The binder covers a patch formed by one helix of the target, a nearby loop and the start of the helix after that loop. The target is a response regulatory domain-containing protein from Actinomycetes.

Target sequence: MSASVLIVEDDVQIARALLVNLRARGYRTLHAATGVQCLQLAADEHPDVVLLDLGLPDLEGGEVIDGIRGWSTMPIIVVSARHDSHSKVDALDRGADDFVTKPFAMDELLARLRAALRRALPDPRHAVVETSDGRLRVIPQGIVRRFQSQPRAD

The starting design, an 89-residue minibinder and our first reference: MPFAGIDIENLDEEELREALMALSDAHFQGQLMFGPLDSSEILELFERALDENNTKEEKEEIWRQILERMEERKGEPAMRKFLEMLERQ

All structures and effects described here come from computation, not from experiment.

We begin with S40E, in the binder's second helix, where Ser40 only grazes the target's Arg16. Is predicted binding stronger or weaker? Neither; it is about equal. Glutamate also just brushes Arg16, so its charge apparently goes unused. We keep the starting design.

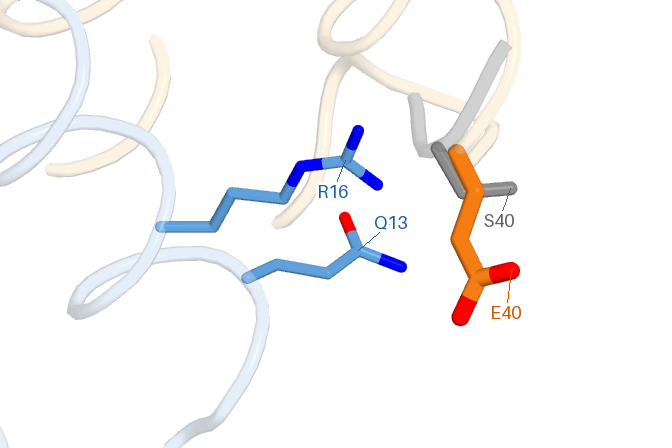
S40E beside the target's Gln13 and Arg16, with the old side chain gray, the new one orange and target residues blue. Only one of the repeated predictions is pictured each time, with dashes for its possible hydrogen bonds; the discussion ignores those that don't recur across predictions.

In the binder's first helix, Phe28 lies against the target's Ala17, Leu18, Phe104 and Met106. What is the predicted effect of F28G on binding? Strongly negative, and no reliable pose emerges. Glycine probably leaves this hydrophobic patch unfilled and may also loosen the helix.

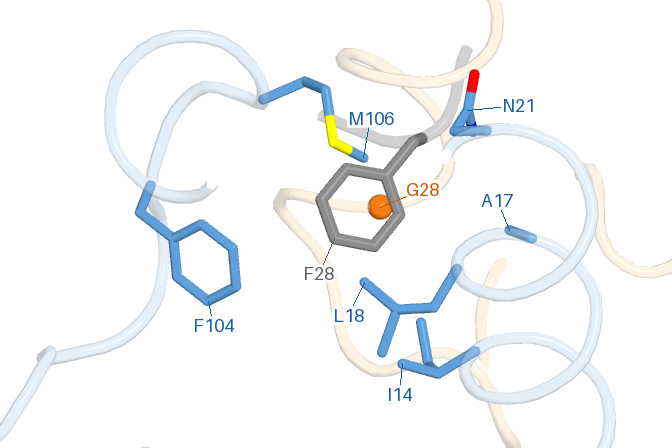
F28G, laid onto the earlier pose, near the target's Ala17, Leu18, Phe104 and Met106.

The next design combines Q31L, L32D and L50R. The binder's Gln31 touches the target's Ile14, Leu32 meets Ile14 and the Lys102–Phe104 loop, and Leu50 rests on Ala24. Is any binding benefit expected? None; the set is a large liability, with no dependable pose. Placing charges on nonpolar contacts is a plausible cause, though no single mutation can be blamed.

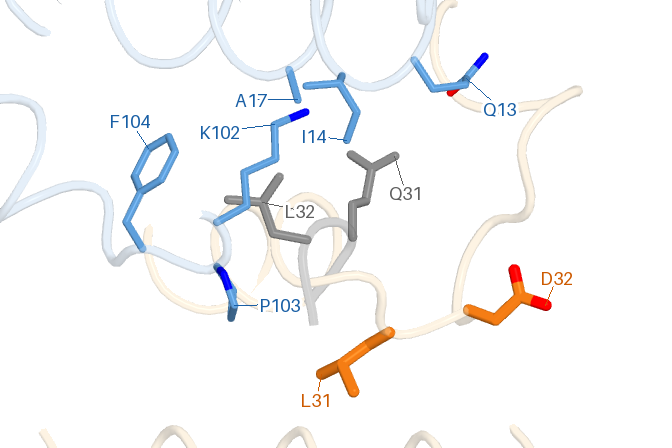
L32D and Q31L, laid onto the earlier pose, by the target's Ile14 and Lys102–Phe104.

Ser24, in the binder's first helix, hydrogen-bonds to the target's Asn21. Is the S24N design a poorer predicted binder than the reference? Yes, far poorer. Asparagine keeps the hydrogen bond, while the binder's Gln31 loses touch with Ile14. These contacts hardly explain so large a drop, but the bigger side chain may fit awkwardly.

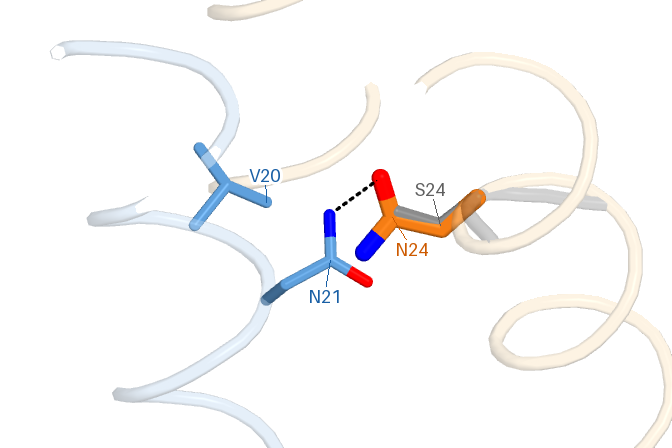
S24N by the target's Val20 and Asn21, with the old binder laid onto the new pose.

Earlier in that helix, Arg17 hydrogen-bonds to the backbone of the target's Ala24. Is the modelled interaction reinforced by R17I? No, it is badly undermined. Isoleucine makes no lasting contact, presumably because it lacks both arginine's reach and its hydrogen-bond donors.

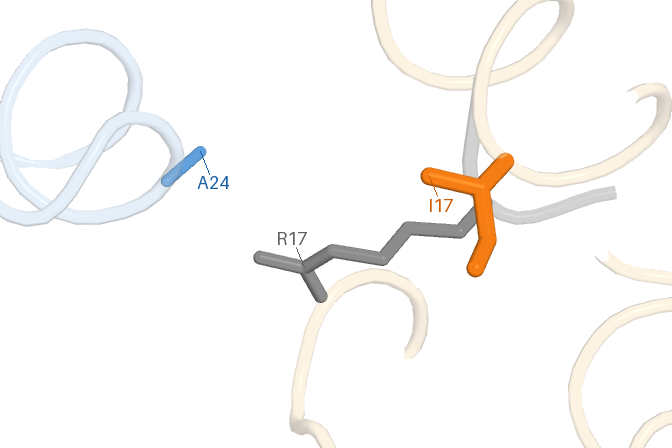
R17I near the target's Ala24.

Now take L32I, L43E and F46I together. The binder's Leu32 sits on Ile14 and the target loop, Leu43 leans on Arg16 and Ala17, and Phe46 skims Val20. Is predicted affinity enhanced over the reference? No, it is greatly diminished, and the pose is uncertain. Glutamate may suit the spot over Ala17 poorly, but either isoleucine could also be responsible.

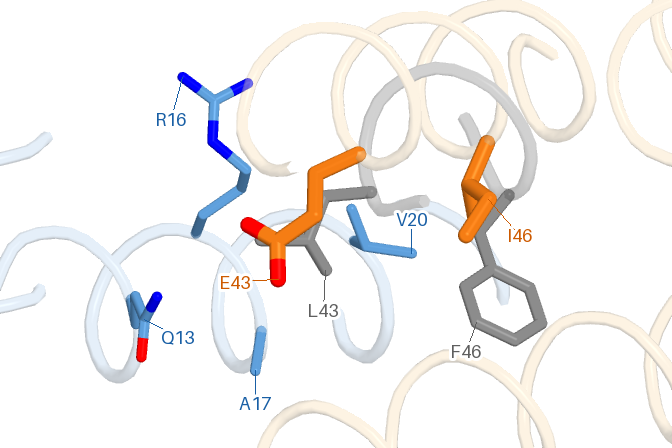
L43E and F46I near the target's Gln13, Arg16, Ala17 and Val20.

Glu47, in the binder's second helix, forms salt bridges with the target's Arg16 and Arg23 and touches Val20. Is predicted binding stronger or weaker with E47Y? Neither; it is much the same. Tyrosine trades the salt bridges for packing against Leu19 and Val20. The binder's Glu44 now pairs with Arg16, and its Ser39 and Leu43 engage Gln13, while Gln31 leaves Ile14. Gains and losses seem to cancel, so the reference stays.

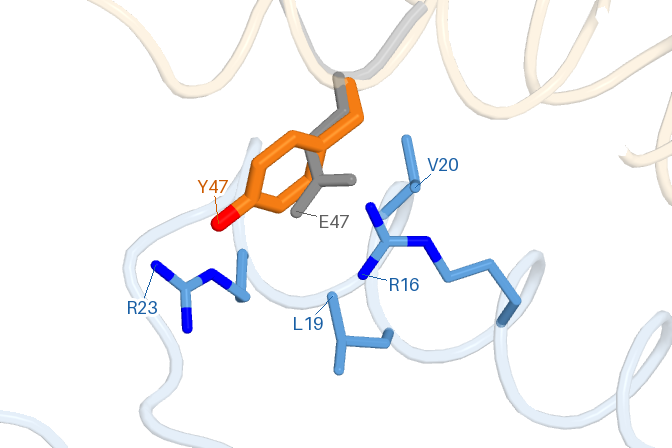
E47Y among the target's Arg16, Leu19, Val20 and Arg23.

Return to the binder's Phe28, set against Ala17, Leu18, Phe104 and Met106. What does F28L do to predicted binding? The effect is strongly positive. Leucine keeps Ala17 and Leu18, gives up Phe104 and Met106, and gains Ile14. Together with the glycine result, this suggests that the site needs hydrophobic bulk but accommodates leucine more comfortably than a ring. This design becomes the reference.

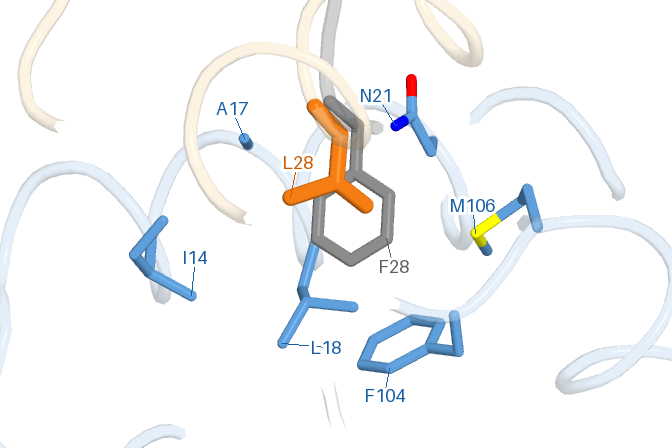
F28L among the target's Ile14, Ala17, Leu18, Phe104 and Met106.

Onto it go L32I, M33F and S40D. The binder's Leu32 spans Ile14 and the target loop, Met33 touches Pro103, and Ser40 is in faint contact with Gln13 and Arg16. Is there any predicted benefit? None; they are a heavy liability. Asp40 gains a salt bridge to Arg16 and Phe33 stays on Pro103, but Ile32 holds only Pro103. Gln31 also loses Ile14, and Glu47 loses Val20. The lost packing probably outweighs the new charge pair.

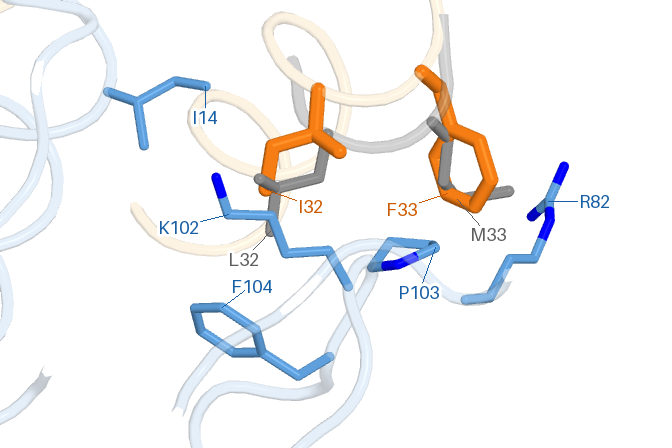
L32I and M33F by the target's Ile14 and Lys102–Phe104.

L32K alone changes the binder leucine that covers Ile14, Lys102, Pro103 and Phe104. Is this a poorer predicted binder than the reference? Yes, by a wide margin, and it finds no convincing pose. A positive charge is probably unwelcome on this mostly nonpolar surface, especially beside Lys102.

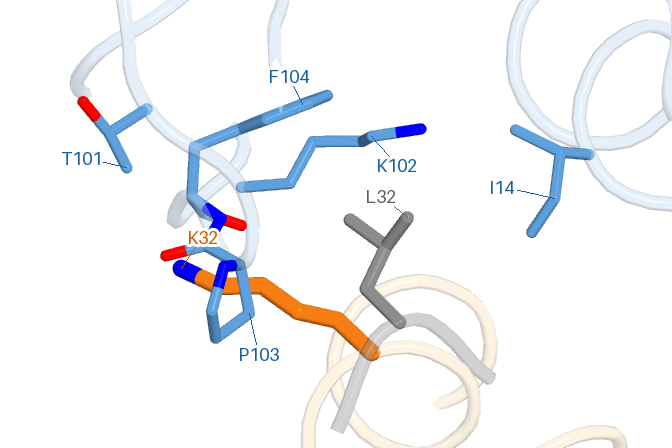
L32K, laid onto the earlier pose, near the target's Ile14 and Lys102–Phe104.

In the reference, the binder's Leu43 nestles against Gln13, Arg16 and Ala17. Is L43R expected to reinforce the interaction? No, it severely undermines it, leaving the pose in doubt. Arginine would face the like charge of Arg16. Since glutamate here also belonged to a much weaker design, the site may simply prefer a nonpolar side chain.

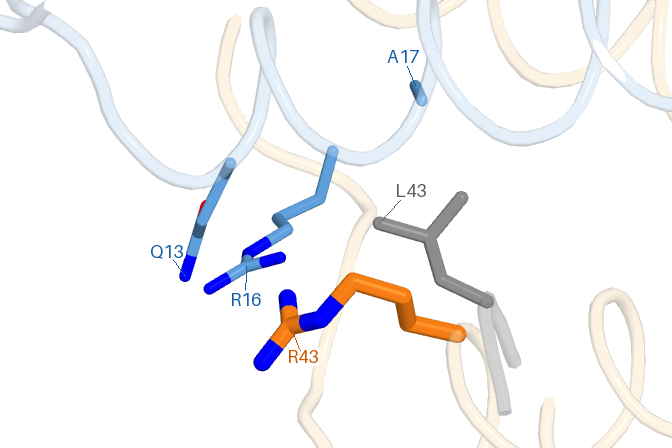
L43R by the target's Gln13, Arg16 and Ala17.

Next come R17Q, M33Y and L50V. The binder's Arg17 and Leu50 both meet the target's Ala24, and Met33 meets Pro103. Is computed affinity enhanced? No, it is sharply diminished, with no trustworthy pose. Shorter side chains at 17 and 50 may fall short of Ala24, although the tyrosine's part cannot be separated out.

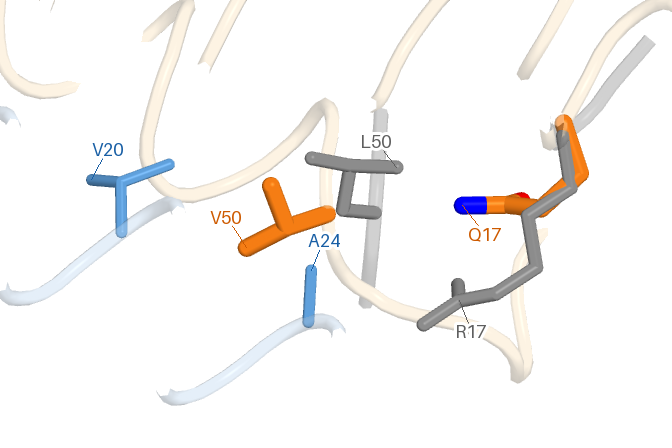
L50V and R17Q, laid onto the earlier pose, near the target's Val20 and Ala24.

Consider R17I, L32M and S40L, which replace the binder's hydrogen bond to Ala24, its leucine on Ile14 and the loop, and its serine near Gln13 and Arg16. Is predicted binding stronger or weaker? Much weaker, and the pose is unresolved. R17I was damaging alone and could account for this, so we learn little about its companions.

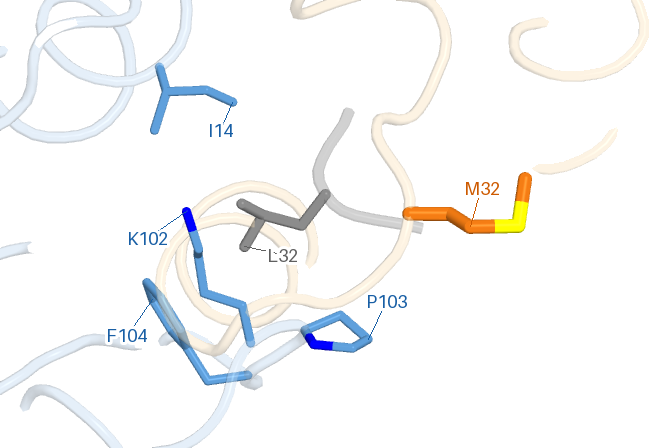
L32M, laid onto the earlier pose, by the target's Ile14 and Lys102–Phe104.

Another design joins L32M with E44D and L50F. The binder's Leu32 covers Ile14 and the loop, Glu44 scarcely meets Arg16, and Leu50 lies on Ala24. What is the predicted effect on binding? Positive. Met32 lets go of Ile14 but keeps Lys102, Pro103 and Phe104, and Asp44 forms a salt bridge with Arg16. Phe50 covers both Ala24 and Val20, which Glu47 no longer touches. The charge pair and the broader ring may both help, but the credit belongs to the set. All three mutations enter the reference.

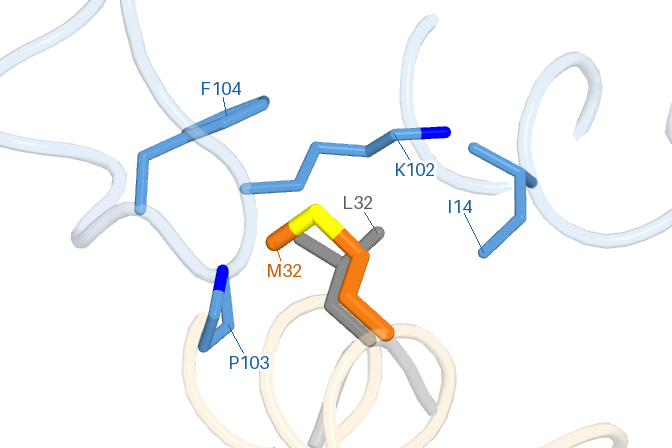
L32M against the target's Lys102, Pro103 and Phe104, with Ile14 nearby.

M32P, D44E and F50L then alter the binder's methionine on the loop, its aspartate paired with Arg16, and its ring over Val20 and Ala24. Is any binding benefit predicted? None; this is a major liability, with no credible pose. Two of the mutations merely restore residues that worked before, so suspicion falls on proline, which tends to break helices.

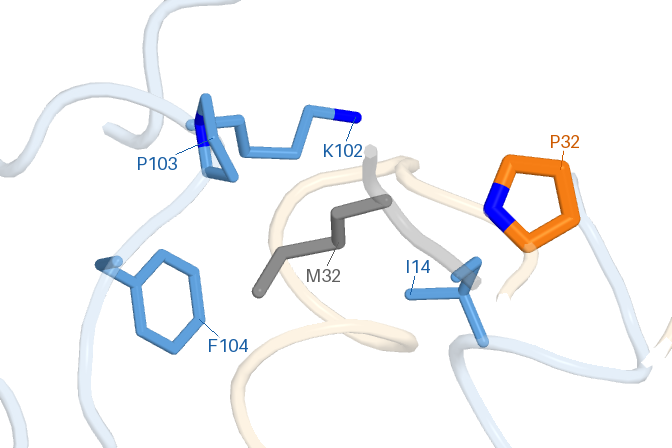
M32P, laid onto the earlier pose, near the target's Ile14 and Lys102–Phe104.

The best design overall therefore carries F28L, L32M, E44D and L50F. It has a confidently modelled interface and is predicted to bind far better than the starting design.

Its sequence: MPFAGIDIENLDEEELREALMALSDAHLQGQMMFGPLDSSEILDLFERAFDENNTKEEKEEIWRQILERMEERKGEPAMRKFLEMLERQ

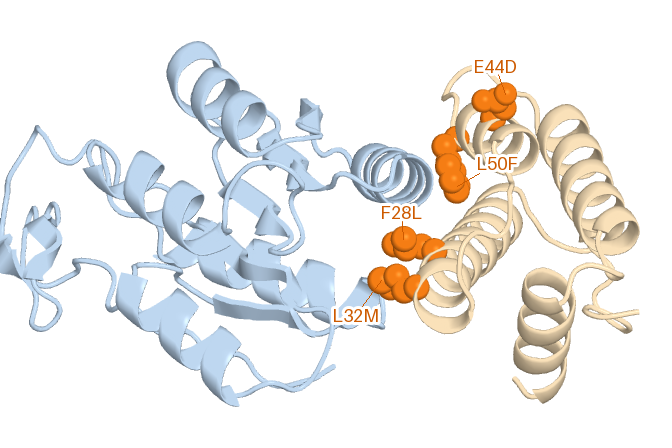
The final complex, with the target pale blue, the binder pale orange and the mutated side chains as orange spheres.

For this target, the predictions favor a nonpolar core on the binder: leucine at 28 against Ile14, Ala17 and Leu18, methionine or leucine at 32 against the Lys102–Phe104 loop, and leucine at 43 over Arg16 and Ala17. Around that core, they favor Arg17 reaching the backbone of the target's Ala24 and a small Ser24 bonding to Asn21. Asp44 facing Arg16 and Phe50 over Val20 and Ala24 are supported as a set with Met32. Position 47 accepts glutamate or tyrosine, and position 40 serine or glutamate. The changes to avoid are glycine at 28, isoleucine at 17, asparagine at 24 and positive charge at 32 or 43. With less certainty, since they were tried only in combination, the predictions also argue against acidic residues at 32 or 43 and isoleucine or proline at 32.